# Fitting a minibinder to a bacterial DUF1232 protein

An aspartate stood out at this site, a negative charge on a helix beside a patch of leucines and tyrosines. It belonged to our target, a bacterial DUF1232 domain-containing protein.

The target sequence: MLKALGEQLKLLSADPQNHYTSAIRQLTGPREAVRYGQPLRQMILALPKMIAQLRHWSNESGLPIRVRRIHVFALDYLYNPTDFLPANDSGFFRYLDDAYLIARIYLQTLQEKDSSGFKNQCDDPDIEKQAPKWIDLARRLLPRETLKIDKLVDNVAQNK

The starting minibinder, 92 residues long: SRFERKIRIVRKAFRIAEEIVENVRDEERKKRLRKELRELRRLFERAKEEGDELLLLYAGGQVYKASREFADGDSKDLLEELKEVVQELVGV

Predicted starting complex, target first:
């Protein structure tokens, strides 16, 4: 289903002209770029699997209403013309805000315990293990942009 | 069908984006936007072949985002038109 997106993200990630590394380096300085670059690259590469999992969860009965709201929002956001990232001409880097949004919602869904009987199985335990690190690093890298995304998700979850 | 209608809307998005490319004044940015659009067209063609509606919508949104990244002030009307076309995808 999202196999083609995964293949394209791998090609973009490997393209020496994608400027992803220089975009990270511009934000962090050269010394810290390695600390952020590789983990956030993995978050972007995980985007198709996370989208597929969110689609699966959104079709399951028993999904808590606040979780259902943020899943619907996340899927609609993926083609929303609004973009919170700073202007940057890296093709691979452009996926970072989508990847952050989806990873944050993925982790929130895994962490939700709800009396409405929501039960969930993660298809990829490596994503569950890594998502907290990805989210932390993205927040450090782009604190204003991720704060805006977090506020939107919180408002949607609270039906505001 | 609704899927075929979405294909037509995404095709329109690509046509507008190609006009934006021609209006980009900086040759390096024009070249990069062309590259981005070729890669997104590849996604679009795969979405059509696989019948993948979510990937189709995502490719359309990315056409707008890439065009907005690389366009200059000479393309304001085209960017607004492209935004409206992409917003139509959401409503189908």
């Amino acid at each position: 289903m999202l196999k083609a997106l995964g293949e394209q993200l791998k090609l973009l990630s490997a393209d020496p002209q994608n400027h992803y590394t220089s975009a990270i380096r511009q934000l962090t300085g050269p010394r810290e770029a390695v600390r952020y670059g590789q983990p956030l690259r993995q978050m972007i590469l995980a985007l198709p699997k996370m989208i597929a999992q969110l689609r699966h969860w959104s079709n399951e009965s028993g999904l808590p209403i606040r979780v259902r709201r943020i899943h619907v929002f996340a899927l609609d956001y993926l083609y929303n013309p609004t973009d919170f990232l700073p202007a940057n001409d890296s093709g691979f880097f452009r996926y970072l805000d989508d990847a952050y949004l989806i990873a944050r919602i993925y982790l929130q869904t895994l962490q939700e315990k709800d009396s409405s009987g929501f039960k969930n199985q993660c298809d990829d335990p490596d994503i569950e293990k890594q998502a907290p690190k990805w989210i932390d690093l993205a927040r450090r890298l782009l604190p204003r942009e991720t704060l805006k995304i977090d506020k939107l998700v919180d408002n949607v979850a609270q039906n505001k | 069908s609704r899927f075929e209608r979405k294909i037509r809307i995404v095709r329109k998005a690509f046509r507008i984006a190609e006009e934006i490319v021609e209006n980009v004044r900086d040759e390096e940015r024009k070249k990069r936007l062309r590259k981005e659009l070729r890669e997104l067209r590849r996604l679009f063609e795969r979405a059509k072949e696989e019948g993948d509606e979510l990937l189709l919508l995502y490719a359309g949104g990315q056409v707008y985002k890439a065009s907005r990244e690389f366009a200059d002030g000479d393309s304001k009307d085209l960017l607004e038109e492209l935004k409206e076309v992409v917003q139509e995808l959401v409503g189908v």

Every structure and verdict on binding here was computed, and none was measured. Each trial changed the binder that was best so far, which I'll call the incumbent, and was judged against it.

## The binder's loop and the rim of the site

In trial 1, the predicted effect of D52L+F70K was weaker binding. The binder's loop residue Asp52 had touched target Met1 and formed a salt bridge with target Arg55, while Phe70, on binder helix 3, lay against target Asp89. The variant could not be placed reliably, and neither change could be blamed alone.

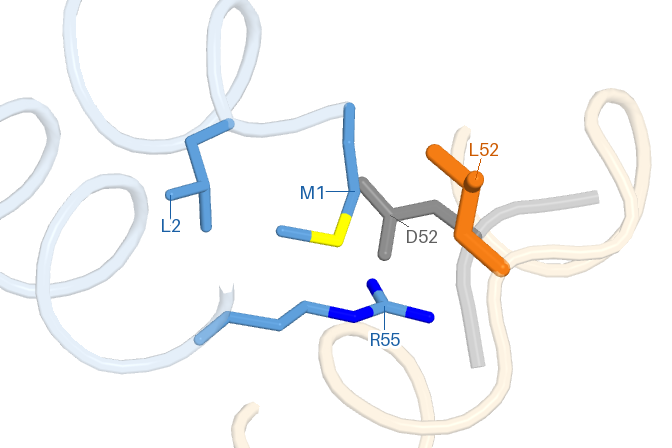
D52L, with the old side chain gray, the new one orange, and target Met1, Leu2 and Arg55 blue. These views use one predicted model apiece and draw its polar contacts as dashes; the description keeps to bonds found in a majority of the models.

In trial 2, the modelled effect of L55M+Q87N on binding was negative. Binder Leu55, on helix 3, had rested on target Leu2, and binder Gln87, on helix 4, on target Pro81. Without a trustworthy model of the variant, the cause stayed open.

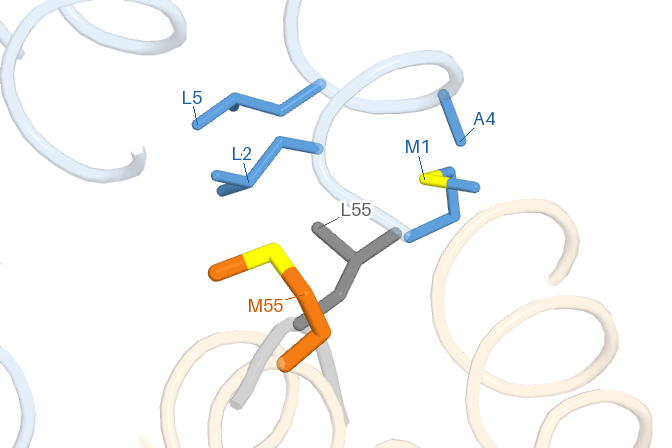
L55M near target Met1, Leu2, Ala4 and Leu5.

So here was the deal with trial 3, D52E: it was predicted to bind far better, and became the incumbent. The glutamate kept the salt bridge to target Arg55 and packed against target Leu2 instead of Met1, while binder Leu54 gained contact with target Ile51. One extra methylene plausibly let the loop settle better with the same charge.

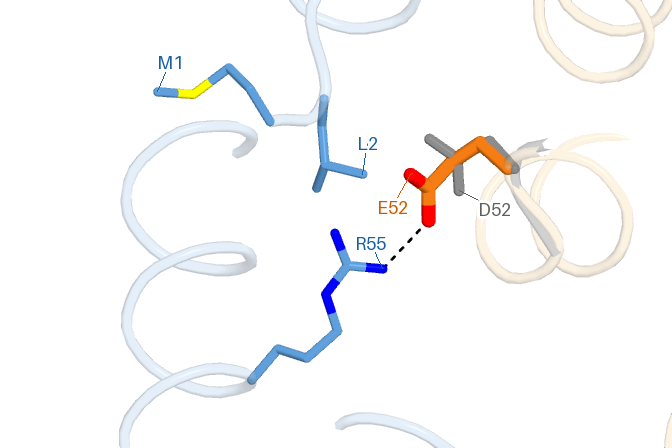
D52E beside target Met1, Leu2 and Arg55.

## The acidic residues of binder helix 2

My comment on trial 4, E36K: it seemed to hurt predicted binding badly. Binder Glu36 had formed a salt bridge with target Arg94. No dependable pose emerged, but a lysine would presumably turn that attraction into repulsion.

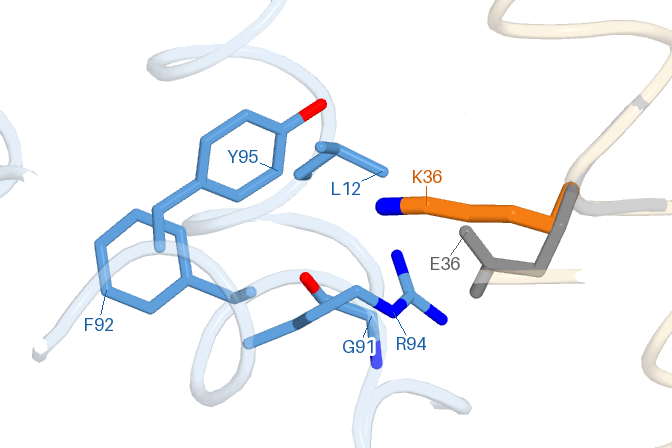
E36K, overlaid on the earlier pose, near target Gly91, Arg94 and Tyr95.

The E50R variant of trial 5 was expected to bind far less avidly than the incumbent. Binder Glu50 had only grazed target Met1, Lys3 and Ala4, so its contacts hardly explained the drop. Repulsion from target Lys3 was possible, though the variant's placement was too uncertain to tell.

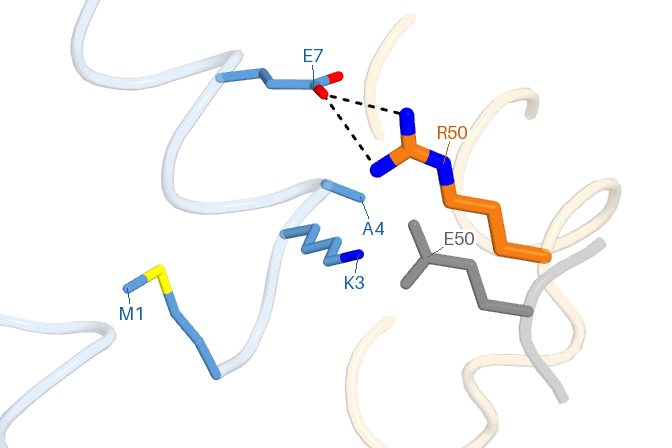
E50R near target Met1, Lys3, Ala4 and Glu7.

## Binder helix 3 and the target's aspartates

Think of trial 6, K65L+V86Y, as a large downgrade to modelled binding. Binder Lys65 had paired with target Asp98, our opening aspartate, while binder Val86, on helix 4, had brushed target Tyr79 and Pro81. Either the lost charge or the added bulk could have mattered, and there was no credible pose to consult.

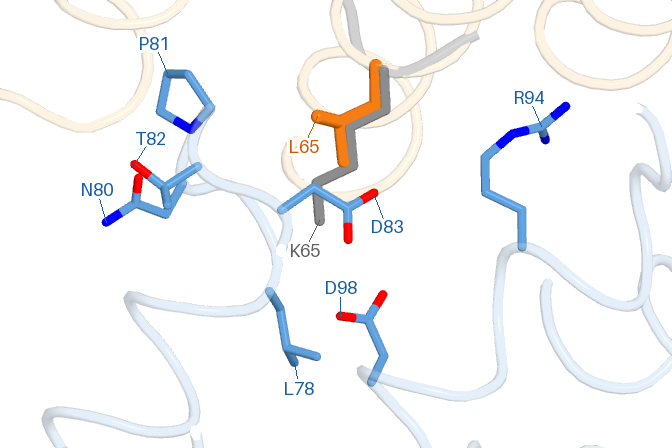
K65L, overlaid on the earlier pose, near target Asp83, Arg94 and Asp98.

In trial 7, the predicted effect of Y58S was that binding weakened. Binder Tyr58 had nestled among target Leu5, Leu78 and Tyr95 and hydrogen-bonded to target Asp98. Serine scarcely reached that patch. Other contacts came and went, but apparently none made up for the ring and its well-placed hydroxyl.

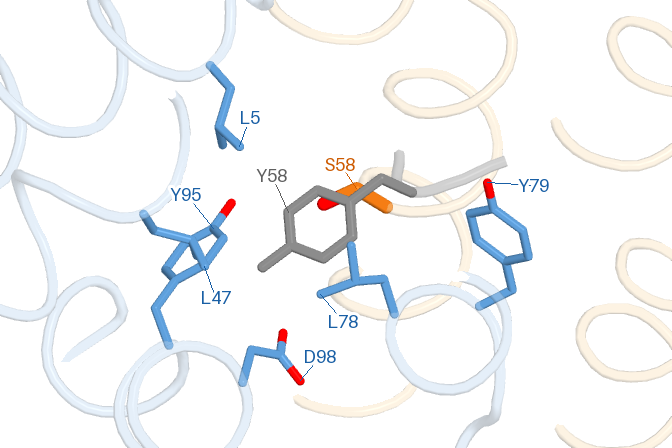
Y58S among target Leu5, Leu78, Tyr95 and Asp98.

In trial 8, the computed effect of E69N on binding was positive, and the change was kept. Binder Glu69 had hydrogen-bonded to the backbone of target Asn88 and Asp89, but sat close to the latter's negative charge. Asparagine retained the bond to Asn88 and probably relieved that repulsion. Nearby, binder Lys65 gained packing against target Arg94, and binder Arg68 against target Asp83.

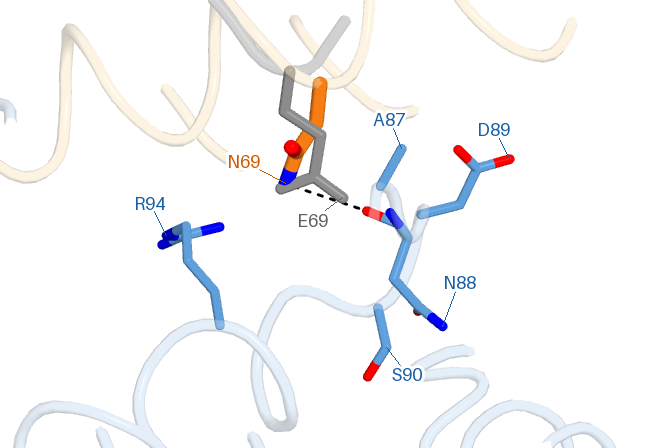
E69N beside target Asn88, Asp89 and Ser90.

## The target's first helix and its surroundings

Here was the deal with trial 9, E39N+E50Y: it was expected to bind better, and took over as incumbent. On binder helix 2, Glu39 had sat near the like charge of target Asp15, and Glu50 had lacked a steady partner. The new Asn39 packed against target Leu12 and made a backbone hydrogen bond to target Gln8. The new Tyr50 lay across target Lys3, Ala4 and Glu7, hydrogen-bonding to the last.

Meanwhile, binder Glu52 lost its bridge to target Arg55 and gained a hydrogen bond to the backbone of target Lys3. Less repulsion and more packing may both have helped, but the trial could not separate them.

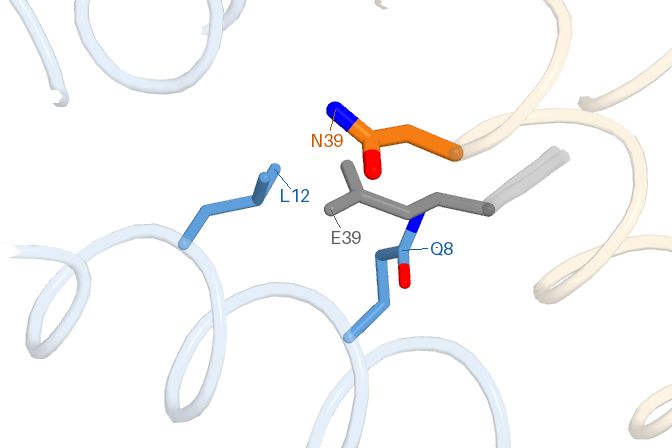
E39N beside target Gln8 and Leu12.

My comment on trial 10, E36M+L54M: it seemed not to matter for predicted binding, so the incumbent stayed. Binder Met36 gave up the salt bridge to target Arg94. On helix 3, binder Met54 kept leucine's contacts with target Leu2 and Tyr79 and added Ile51. Perhaps the effects cancelled, or perhaps removing the charge at 36 cost much less than reversing it.

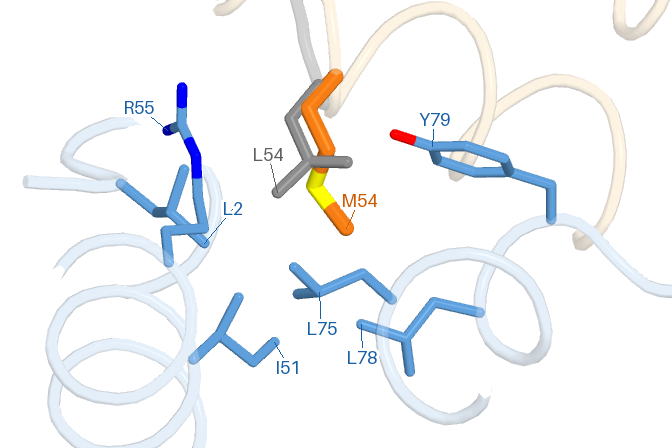
L54M among target Leu2, Ile51, Arg55 and Tyr79.

The E52L variant of trial 11 was predicted to bind much less avidly than the incumbent. By then, binder Glu52 was hydrogen-bonding to the backbone of target Lys3 and Ala4. A carboxylate suits the exposed amide groups at the start of a helix, and leucine's side chain cannot bond to them. That was the probable cause, though the variant had no reliable pose.

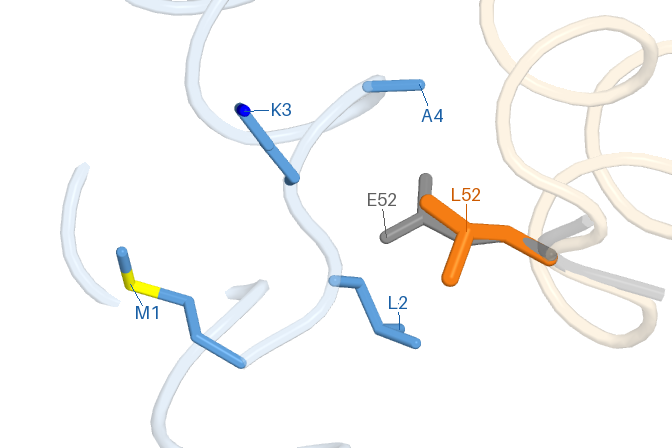
E52L, overlaid on the earlier pose, near target Leu2, Lys3 and Ala4.

Think of trial 12, R42Q+A47V, as a downgrade to predicted binding. On binder helix 2, Gln42 preserved arginine's hydrogen bond to target Gln8 but lost its packing against target Leu11. Binder Val47, like the alanine before it, only skimmed target Ala4. Farther off, binder Tyr58 and Val90 lost packing against target Asp98 and Tyr79, respectively. These losses may have outweighed new contacts with target Asp89.

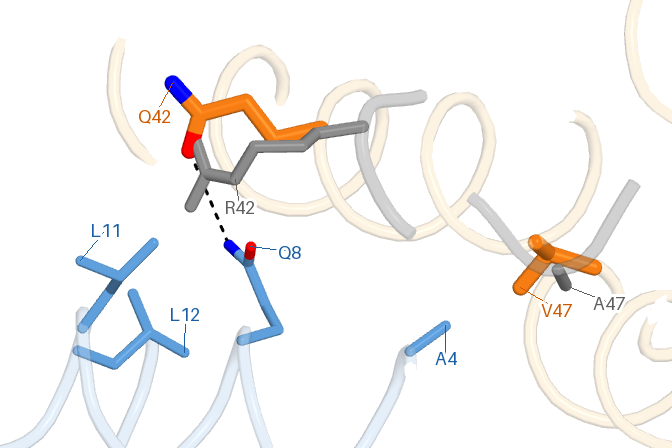
R42Q+A47V near target Ala4, Gln8, Leu11 and Leu12.

In trial 13, L40V+L54A was expected to leave binding neither stronger nor weaker, and was not kept. Binder position 40, on helix 2, touched the target only lightly with either residue. Binder Ala54 surrendered leucine's packing against target Leu2 and Tyr79, which suggested that bulk there was dispensable.

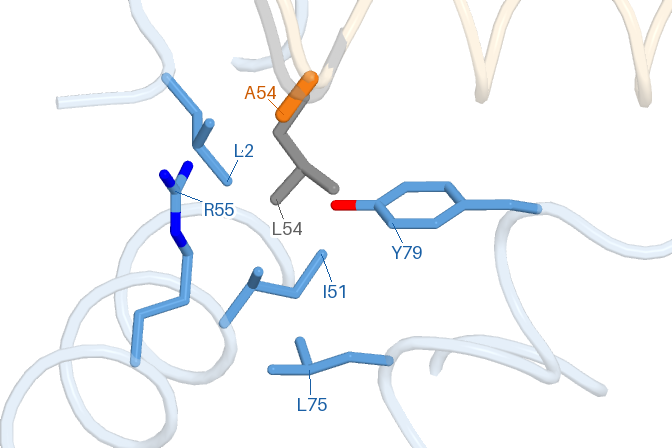
L54A among target Leu2, Ile51, Arg55 and Tyr79.

In trial 14, the modelled effect of R32L+R42S on binding was neutral, and the incumbent held. On helix 2, binder Arg32 had merely brushed the target loop around Asp89, and leucine found no lasting contact. Binder Ser42 lost both the hydrogen bond to target Gln8 and the packing against target Leu11, a caution against blaming trial 12 on the missing arginine alone.

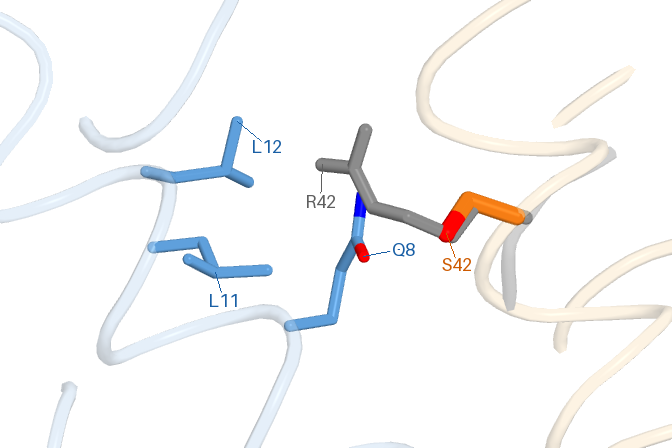
R42S near target Gln8, Leu11 and Leu12.

And the deal with trial 15, L54T+L55V, was that it was predicted to bind better, so both changes were kept. Binder Thr54 gave up target Tyr79 but still touched target Leu2, and now packed against and hydrogen-bonded to target Arg55. Binder Val55 held on to target Leu2 and Leu5 while letting go of Ala4. A small polar group beside a compact hydrophobic one plausibly suited this mixed surface, though neither was tested alone.

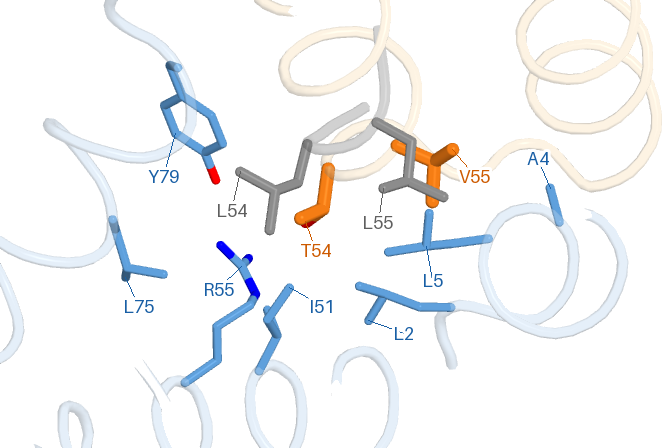
L54T+L55V among target Leu2, Leu5, Arg55 and Tyr79.

## The whole interface

That variant was the overall best. It carried E39N+E50Y+D52E+L54T+L55V+E69N, had a confidently modelled interface, and was predicted to bind far better than the starting design.

Its sequence: SRFERKIRIVRKAFRIAEEIVENVRDEERKKRLRKELRNLRRLFERAKEYGEETVLLYAGGQVYKASRNFADGDSKDLLEELKEVVQELVGV

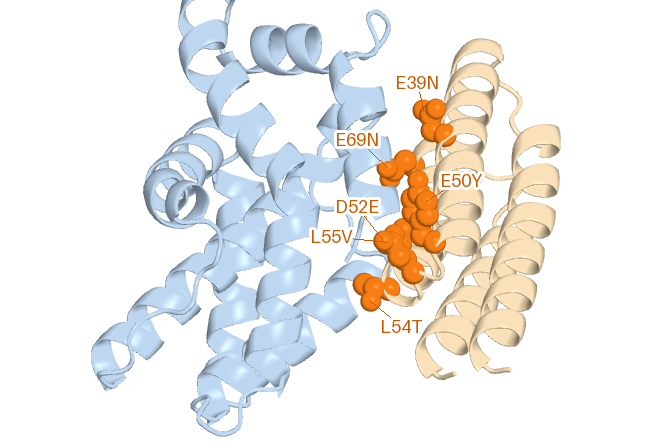
The final complex, with the target pale blue, the binder pale orange and the changed side chains as orange spheres.

So what did this target want? At the start of its first helix, the predictions favored glutamate at binder position 52, well ahead of aspartate or leucine. In the patch beside target Asp98, they favored tyrosine over serine at binder position 58. Near target Asp89, they preferred a neutral amide to an acid at binder position 69.

With evidence only from paired changes, they also favored a binder with asparagine at 39, tyrosine at 50, threonine at 54 and valine at 55. They leaned toward keeping binder Lys65, which ended up paired with target Asp97. Binder positions 32 and 40 looked tolerant, as did 42 in one pairing.

The things to avoid, by these predictions, were a positive charge at binder position 36 or 50, leucine at 52, loss of the ring at 58, and acidic side chains close to the target's aspartates.